# An antibody Fv against a DUF2551 domain-containing protein

The target was a DUF2551 domain-containing protein from Euryarchaeota.

Target sequence: MRSPHEIKAVIEGRLRMYLSRDQTGVRHAMLKLFLKIKTLTIAKICELLNRRFKISYHSVAAMVGIIASRIGILHVMKNKEGTHSVYQIKEQYADLVAGIVGAV

Starting Fv, with VH and VL each numbered sequentially: VH: QVQLVQSGAEVKKPGSSVKVSCKASGYISPISYVHWVRQAPGQGLEWMGEILPILDIADYNQRFKGRVTITADESTSTAYMELSSLRSEDTAVYYCARQEITDDKSIYIWGQGTLVTVSS VL: DIVMTQTPLSLSVTPGQPASISCRSSQSVVFFNGKNKLHWYLQKPGQSPQLLIYEASNRFSGVPDRFSGSGSGTDFTLKISRVEAEDVGVYYCMQDLEIPLTFGQGTKLEIK

Backbone model:
């Protein structure tokens, strides 16, 4: 069983790799959204990012899926009606993410 | 309720710059665009640009081509618009406005406007 | 850029009579969620613009029900069922689907 410190180190490695390939800035921008906004839907993220990045709904959904499951830093919940997913950064990783995003 | 209070009217010479401030009073959502929109005498509304302070991203109407700089100071709840290389056709009322991104209602909070007169 | 074209540019209306303003966009203003990113504003003489209708058809808080919006995609209409003296001013449509945000030319409404 990995300790919380060991899990955090794995997540840090994943975050650094993910951001190292961010040539447009969209990955940094998305992580900044999760740091500042308590809960987000794919549609709201699209609205915020599309103004600058011309990013499709499907691309945003794919990116959020990577951040939630492959990096492992998001809670995934359902809205009150159960009709769509709502995403929130896991509080134990917020400072780690802020440090890495702010370093660039 | 949130109110936007802009700095006072200015008279400027061609070739100079102007910086208009826009201070929010009352509670401000940290998640909103600040827009700048101008209106020349007898003319329509012209969007100049926006800033989304939470992302530290400003975007501009290409018509102004590097003459406009929009910034925000979250600690004072104040946004700024600076227009450089002023010309007589820049004489206009300059509005700031806020768009709450947590609701679907577009822009509904407007400052009172700041008249900038450019004359030789 | 998305061009917003309003017709007419000027209206002179007898009090109590209806008014209708058209707004046409050069391309669709429909967002991924199906909502029209098209809004209507009124600028009364000497005042800042005020929101009337958002997302084509929703009345903003405090706006009388004599104002209604309709349309989708590229063609939109603002209707005033019964014009009153306080409705005088310039009406603008605006799209916020993409930057630059763009307004129509404005429709000046006057009372006969």
């Amino acid at each position: 069983m990995r300790s919380p410190h060991e899990i955090k180190a794995v997540i840090e490695g994943r975050l650094r790799m993910y951001l190292s390939r961010d040539q447009t800035g969209v990955r940094h921008a998305m992580l900044k959204l999760f740091l500042k906004i308590k809960t987000l839907t794919i549609a709201k993220i699209c609205e915020l990012l599309n103004r600058r990045f011309k990013i499709s709904y499907h691309s945003v959904a794919a990116m959020v899926g990577i951040i939630a499951s492959r990096i492992g830093i998001l809670h995934v919940m359902k809205n009150k009606e159960g009709t769509h997913s709502v995403y929130q950064i896991k509080e134990q990783y917020a400072d780690l993410v802020a440090g890495i995003v702010g370093a660039v | 309720q949130v109110q936007l209070v802009q700095s006072g009217a200015e008279v400027k010479k061609p070739g100079s710059s102007v910086k208009v401030s826009c201070k929010a009073s009352g509670y401000i959502s940290p998640i909103s665009y600040v827009h700048w929109v101008r209106q020349a005498p007898g003319q329509g509304l012209e969007w100049m640009g926006e800033i989304l302070p939470i992302l530290d991203i400003a975007d501009y109407n290409q018509r102004f081509k590097g003459r406009v700089t929009i910034t925000a100071d979250e600690s004072t709840s104040t946004a700024y618009m600076e227009l450089s290389s002023l010309r007589s056709e820049d004489t206009a009322v300059y509005y700031c406005a806020r768009q709450e991104i947590t609701d679907d209602k577009s822009i509904y909070i407007w400052g009172q406007g700041t008249l900038v007169t450019v004359s030789s | 850029d998305i061009v917003m074209t309003q017709t007419p540019l000027s209206l002179s209306v007898t009090p109590g009579q209806p008014a209708s303003i058209s707004c046409r966009s050069s391309q669709s203003v429909v967002f991924f969620n199906g909502k029209n990113k098209l809004h209507w504003y009124l600028q009364k003489p000497g005042q800042s613009p005020q929101l009337l209708i958002y997302e084509a058809s929703n009345r903003f808080s405090g706006v009388p029900d004599r104002f209604s919006g309709s349309g989708s995609g590229t063609d939109f209409t603002l209707k005033i069922s019964r014009v009153e003296a306080e409705d005088v001013g310039v009406y603008y449509c605006m799209q916020d689907l993409e930057i630059p945000l763009t307004f129509g030319q404005g429709t000046k409404l006057e009372i006969k």

All structures and outcomes here were predicted computationally, and none has been tested by experiment.

## CDR-L3 and the VH contacts near target Leu33 and Ile37

The first variant, VL p.Leu97Tyr, changed a CDR-L3 leucine that only grazed target Asn50. With it, the target was predicted to be held about as tightly as by the starting design, which remained the baseline. The tyrosine found no lasting partner, so this peripheral side chain probably contributed little. Elsewhere, VL Phe32 picked up a contact with target Ala43.

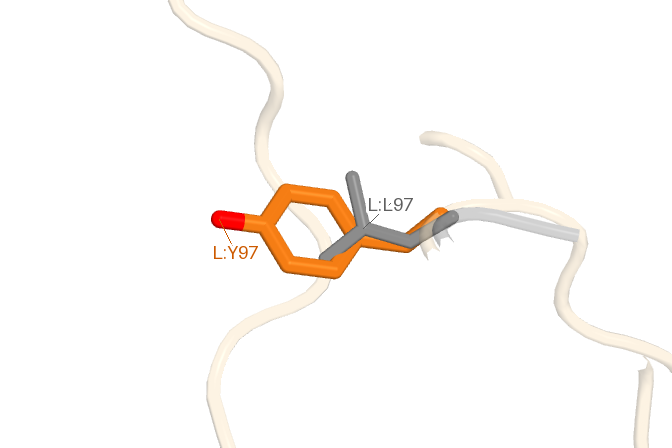
VL p.Leu97Tyr, with the old side chain in gray and the new in orange; target residues, blue in the close-ups, are too distant to appear here. Here and below, any dashes link polar atoms that lie close in one sampled model; the text follows the consensus of the predictions, so the two can differ.

VH p.Leu55Phe replaced a CDR-H2 leucine that lay against Ala29, Lys32 and Leu33 on a helical stretch of the target. The substitution severely impaired predicted binding. No reliable arrangement of the complex emerged, so there were no new contacts to inspect, but a rigid ring may have been too bulky for the space the leucine filled.

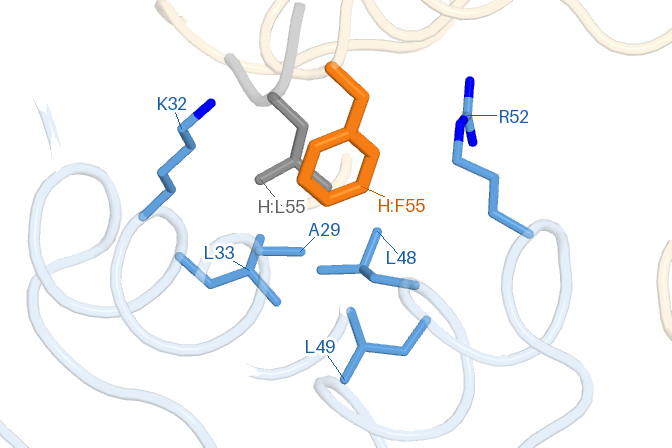
VH p.Leu55Phe among target Ala29, Lys32, Leu33, Leu48, Leu49 and Arg52.

VH p.Leu55Thr put a smaller, polar residue against the same three target residues. Recognition of the target was expected to deteriorate, and the leucine stayed. Threonine merely brushed target Leu33, although VL Phe32 again reached target Ala43. The shorter side chain probably left much of this nonpolar patch uncovered.

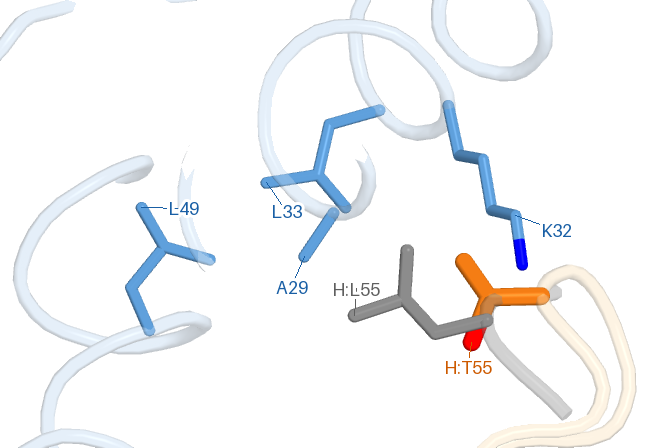
VH p.Leu55Thr with target Ala29, Lys32, Leu33 and Leu49.

VH p.Ile31His altered a CDR-H1 isoleucine that rested on Ile37, in a target loop. Following this substitution, the complex showed greatly impaired binding in the model, and the Fv could not be placed with confidence. A flat, polar imidazole was presumably a poor replacement in a contact between two aliphatic side chains.

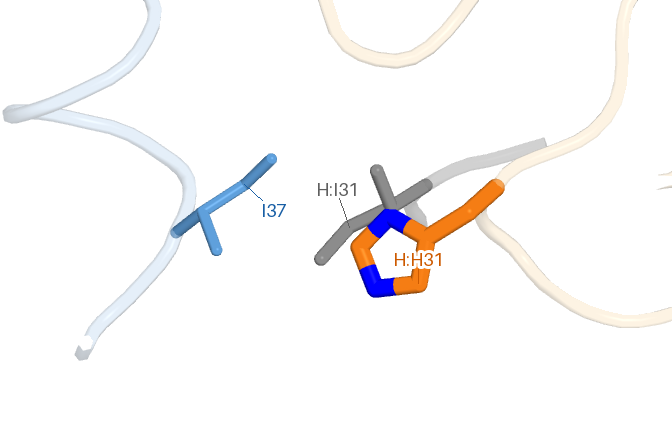
VH p.Ile31His beside target Ile37.

## The VL side of the interface

VL p.Phe31Val shortened a CDR-L1 residue whose ring lay against target Glu47. With valine there, the target was predicted to be held far more weakly. The modelled geometry was too uncertain to interpret, but valine likely lacked the reach and breadth to cover the helix surface as the ring had.

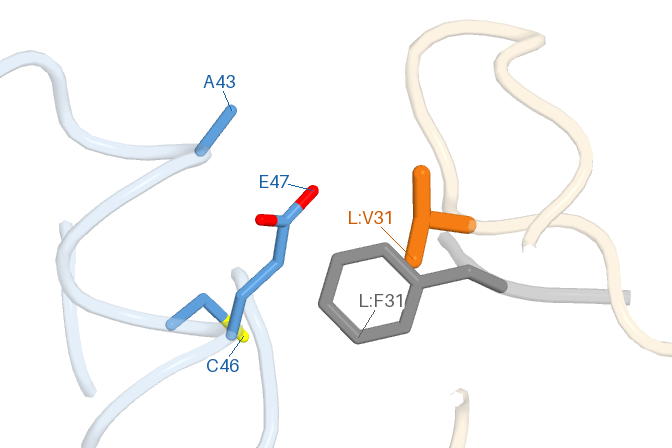
VL p.Phe31Val with target Ala43, Cys46 and Glu47.

Next door, VL p.Phe32Arg replaced the ring that contacted target Cys46, Ser56 and Tyr57. This sharply reduced computed binding and left no dependable model of the complex. Arginine is long enough to reach these residues, but burying its charge against an uncharged patch would probably have been costly.

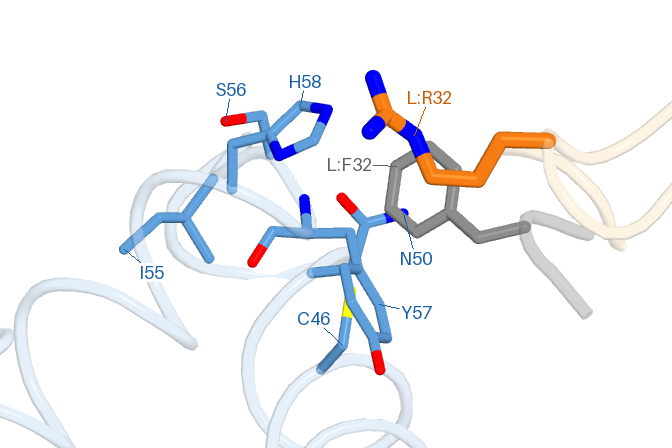
VL p.Phe32Arg with target Cys46, Asn50 and Ile55 through His58.

VL p.Leu101Ile moved the branch point of a CDR-L3 side chain in slight contact with target Arg51. Recognition was expected to continue essentially unaltered, and the baseline stood. Isoleucine touched target Arg51 just as lightly, as might be expected of a conservative exchange at a loose contact. VL Phe32 again met target Ala43, a contact that had now accompanied both neutral and harmful substitutions.

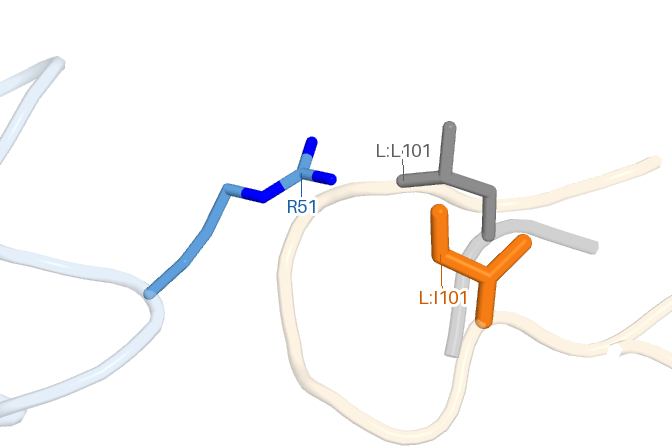
VL p.Leu101Ile next to target Arg51.

The next variant combined VH p.Ala58Glu / VL p.Lys37Arg / VL p.Glu98Asp / VL p.Leu101Gln. VL Lys37 had formed a salt bridge with target Glu47, while VH Ala58, VL Glu98 and VL Leu101 had skimmed target Arg52, Lys54 and Arg51, respectively. Following these substitutions, predicted binding was about the same, and none was kept.

VL Asp98 gained a salt bridge with target Lys54. VL Arg37 preserved the bridge to target Glu47 but brought positive charge near target Arg51, and the other two positions remained marginal. VH Ile57 and VL Phe32 added contacts with target Phe53 and Ala43, respectively, while VH Ile101 lost its backbone hydrogen bond to target Lys44. Gains and losses may have cancelled, though the individual effects could not be separated.

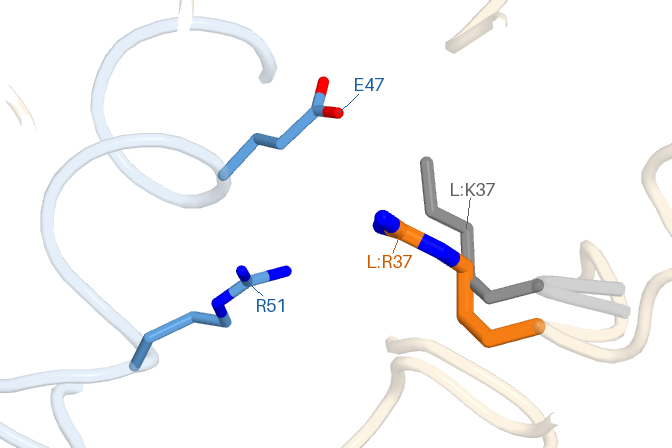
VL p.Lys37Arg with target Glu47 and Arg51.

## CDR-H1, CDR-H2 and the surroundings of target Arg51

VH p.Tyr33Ile replaced a CDR-H1 tyrosine that leaned on target Arg51. With isoleucine, the target was predicted to be held more weakly, so the substitution was dropped. The new residue still contacted target Arg51, and VH Asp104 even gained a salt bridge with target Lys44, so the contacts alone did not explain the loss. An aromatic face may suit arginine better, since it can interact with the flat, charged guanidinium group.

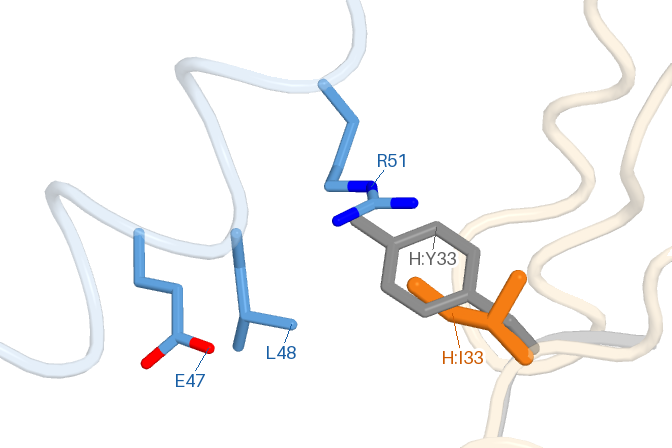
VH p.Tyr33Ile with target Glu47, Leu48 and Arg51.

VH p.Ile54Gln changed a CDR-H2 residue nestled against target Lys36 and Ile37. It badly impaired modelled binding, and no trustworthy placement of the Fv resulted. As with histidine at VH position 31, the likely difficulty was a polar group replacing hydrocarbon beside target Ile37.

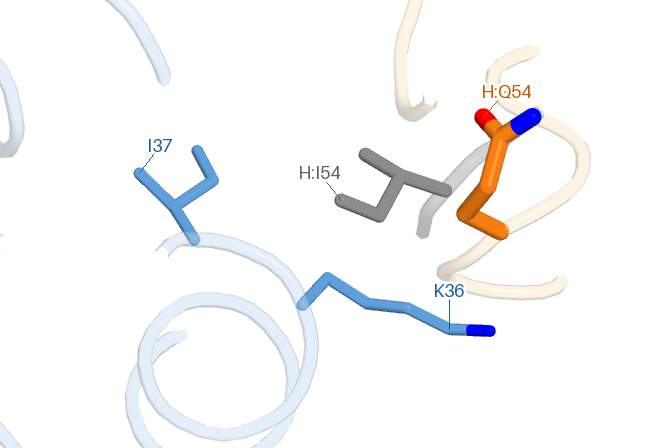
VH p.Ile54Gln beside target Lys36 and Ile37.

VH p.Leu55Trp returned to the leucine covering target Ala29, Lys32 and Leu33. Recognition was predicted to deteriorate steeply, and the contacts could not be assigned reliably. With both aromatic replacements faring far worse and threonine also losing ground, this site appeared to favor a medium-sized aliphatic side chain.

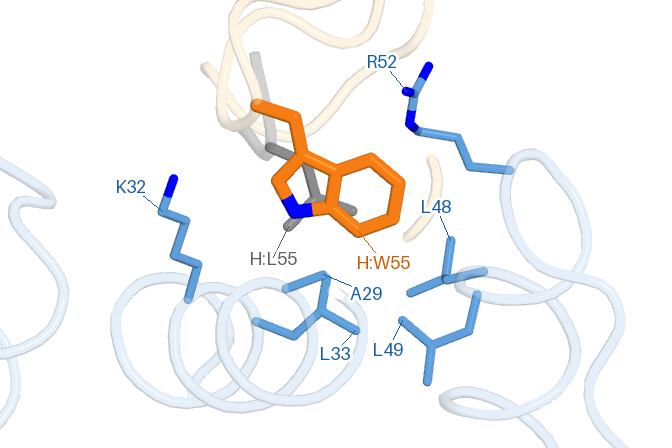
VH p.Leu55Trp among target Ala29, Lys32, Leu33, Leu48, Leu49 and Arg52.

Another variant combined VH p.Ile57Leu / VH p.Gln99Glu / VH p.Thr102Ser / VL p.Ile99Val. VH Ile57 had rested on target Arg52, and VH Gln99 had hydrogen-bonded to target Arg51. VH Thr102 had no consistent partner, and VL Ile99 only grazed target Arg51. Following these substitutions, the complex showed improved predicted binding, and all four entered the baseline.

VH Leu57 now spanned target Arg52 and Phe53, and VH Ser102 lightly touched target Lys44. Target Arg51 gained a salt bridge from VH Glu99 and closer packing from VL Val99. VL Phe32 added target Ala43, while VH Asp59 lost its salt bridge with target Arg52. Better packing and charge pairing along this helix could have produced the gain, but no single substitution could be credited.

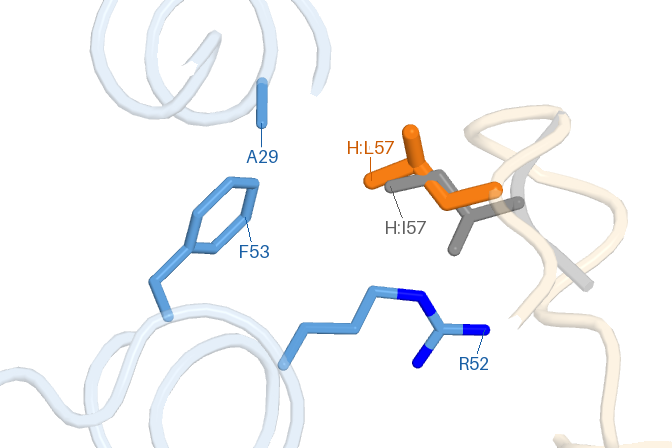
VH p.Ile57Leu with target Ala29, Arg52 and Phe53.

## CDR-L2 and CDR-H1

VL p.Phe60Ala trimmed a CDR-L2 residue that had no stable contact with the target. With alanine, the target was predicted to be held more tightly, and this became the baseline. The alanine made no steady contact either, so any effect was presumably indirect. In CDR-H3, VH Ile101 gained packing against target Glu47, VH Asp103 formed a salt bridge with target Lys44, and VH Asp104 no longer sat near the like charge of target Glu47. How the substitution might have caused those shifts was unclear.

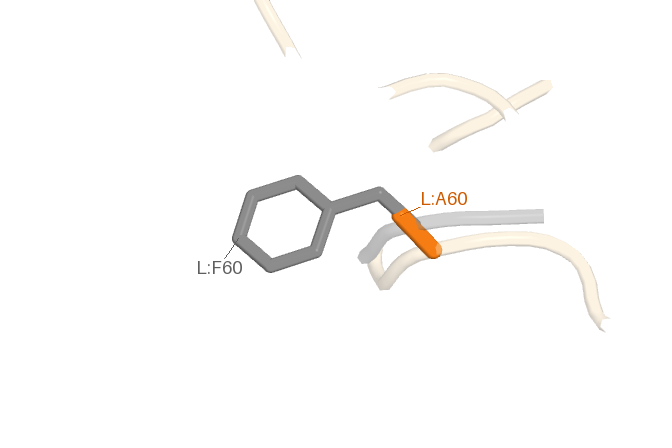
VL p.Phe60Ala, with no target residue near enough to be drawn.

VH p.Tyr33Phe removed the hydroxyl from a tyrosine that, in this baseline, lay against target Arg51 and hydrogen-bonded to the backbone of target Leu48. The substitution improved computed binding and was carried forward. Phenylalanine packed against both residues, and VL Leu97 gained a backbone hydrogen bond to target Asn50. Taken with the isoleucine variant, this suggested that the ring was the useful part. A buried hydroxyl gives up its bonds to water, and this one may not have recovered the cost.

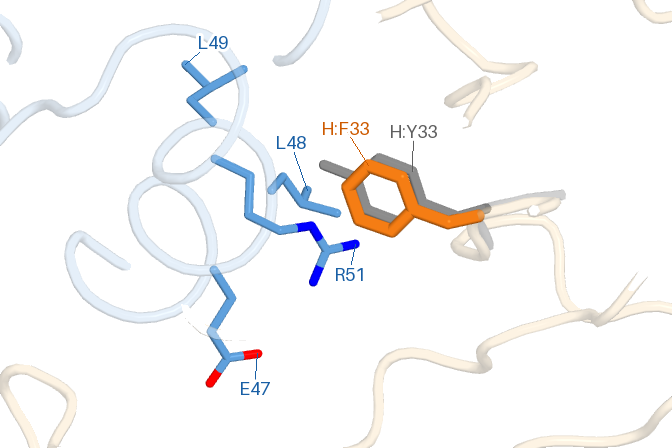
VH p.Tyr33Phe with target Glu47, Leu48, Leu49 and Arg51.

## CDR-H3 and the surroundings of target Lys44

VH p.Ser102Thr restored the original residue where serine was brushing target Lys44 and Glu47. Recognition was expected to remain much the same, so serine stayed. Threonine made the same faint contacts, suggesting that this position had contributed little to the earlier four-substitution gain.

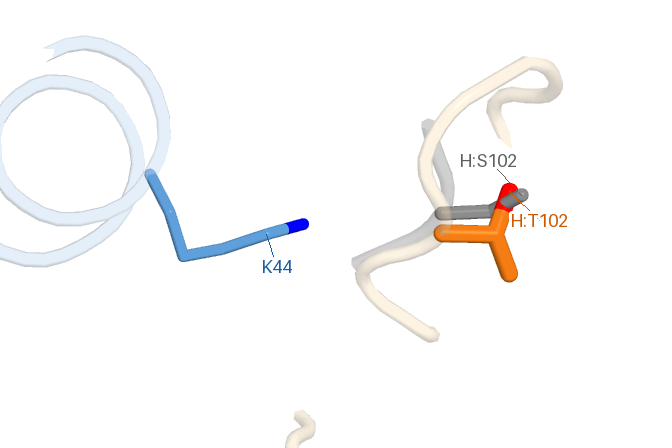
VH p.Ser102Thr near target Lys44.

VH p.Asp103Tyr replaced the aspartate that formed a salt bridge with target Lys44. Following the substitution, modelled binding was essentially unchanged, and the baseline was retained. Tyrosine found no regular partner, and VH Ile101 lost its packing against target Lys44. The bridge therefore seemed dispensable, perhaps because water competed for both charges, and it was unlikely by itself to explain the benefit of VL p.Phe60Ala.

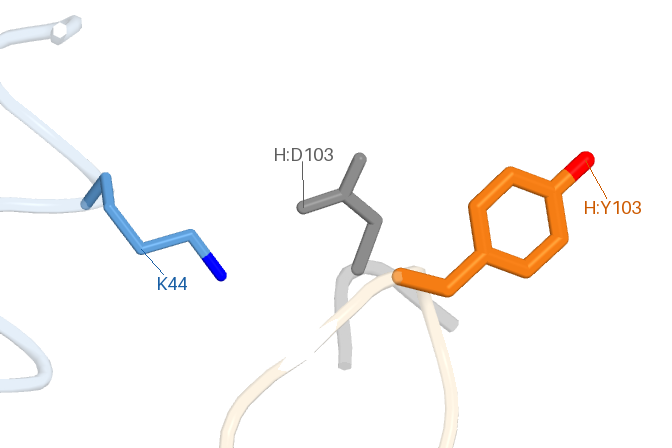
VH p.Asp103Tyr near target Lys44.

VH p.Ile28Thr / VH p.Ile31Leu / VH p.Glu99Gln / VH p.Ile107Val altered CDR-H1 and CDR-H3 together. VH Ile31 had contacted target Ile37 and Leu48, VH Glu99 had formed a salt bridge with target Arg51, and the other two had no persistent partners. With this set, the target was predicted to be held about equally tightly, and it was not adopted.

VH Leu31 kept both contacts and added target Lys44, VH Gln99 returned to a hydrogen bond with target Arg51, and VH Thr28 and Val107 stayed unengaged. Elsewhere, VH Ile54 gained a backbone hydrogen bond to target Lys36, VH Asp59 recovered its bridge to target Arg52, and VL Leu101 settled against target Arg51, while VH Ile101 lost target Leu48. The charge at VH position 99 may have been inessential, or the other changes may have compensated for its loss.

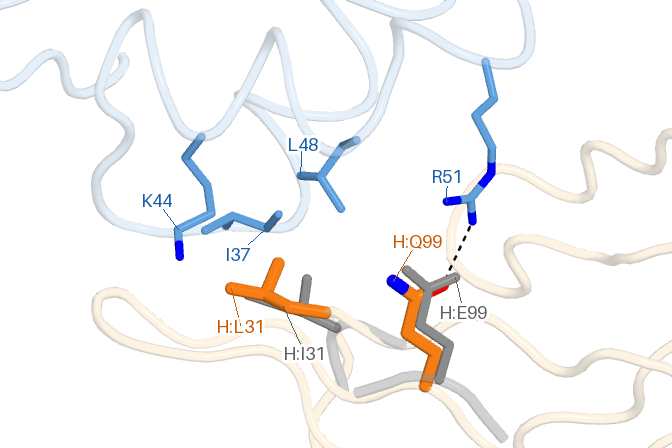
VH p.Ile31Leu / VH p.Glu99Gln with target Ile37, Lys44, Leu48 and Arg51.

## The interface as a whole

The best design carried VH p.Tyr33Phe / VH p.Ile57Leu / VH p.Gln99Glu / VH p.Thr102Ser / VL p.Phe60Ala / VL p.Ile99Val. Its predicted binding was far better than that of the starting Fv, and its interface was modelled with confidence.

Final sequence: VH: QVQLVQSGAEVKKPGSSVKVSCKASGYISPISFVHWVRQAPGQGLEWMGEILPILDLADYNQRFKGRVTITADESTSTAYMELSSLRSEDTAVYYCAREEISDDKSIYIWGQGTLVTVSS VL: DIVMTQTPLSLSVTPGQPASISCRSSQSVVFFNGKNKLHWYLQKPGQSPQLLIYEASNRASGVPDRFSGSGSGTDFTLKISRVEAEDVGVYYCMQDLEVPLTFGQGTKLEIK

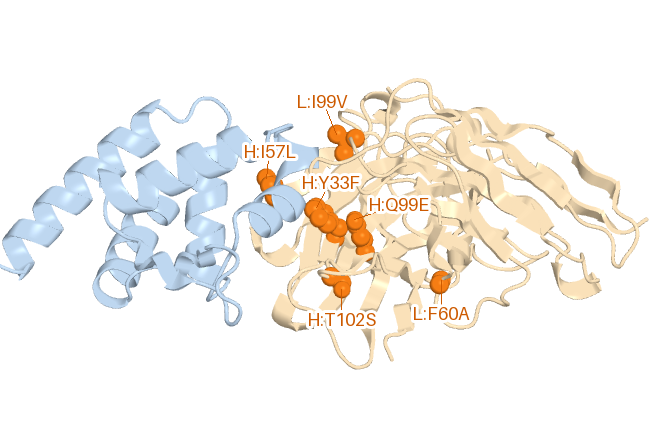
The whole final complex, with the target in pale blue, the Fv in pale orange and the side chains that differ from the start as orange spheres.

The predictions favored a binder that surrounded target Arg51. That meant an aromatic ring at VH position 33, with phenylalanine the best of those tried, alongside salt bridges from VH Glu50 and Glu99, packing from VL Val99 and a backbone hydrogen bond from VL Asp96. Glutamine also served at VH position 99 in combination with other changes. Nearby, VH Leu57 covered target Arg52 and Phe53, and VH Ile101 lay across target Lys44, Glu47 and Leu48.

They also favored medium-sized aliphatic residues at VH positions 31, 54 and 55, facing the patch around target Leu33 and Ile37, and phenylalanines at VL positions 31 and 32, against target Cys46, Glu47 and Tyr57. Away from direct contact, alanine was preferred to phenylalanine at VL position 60, while VL positions 97 and 101 and VH positions 102 and 103 tolerated the replacements tried.

The changes to avoid, by these predictions, were polar residues in the VH aliphatic cluster, large rings at VH position 55, and loss of the ring at VH position 33 or VL positions 31 and 32. Well-fitted nonpolar contacts appeared to matter more to this target than additional peripheral salt bridges.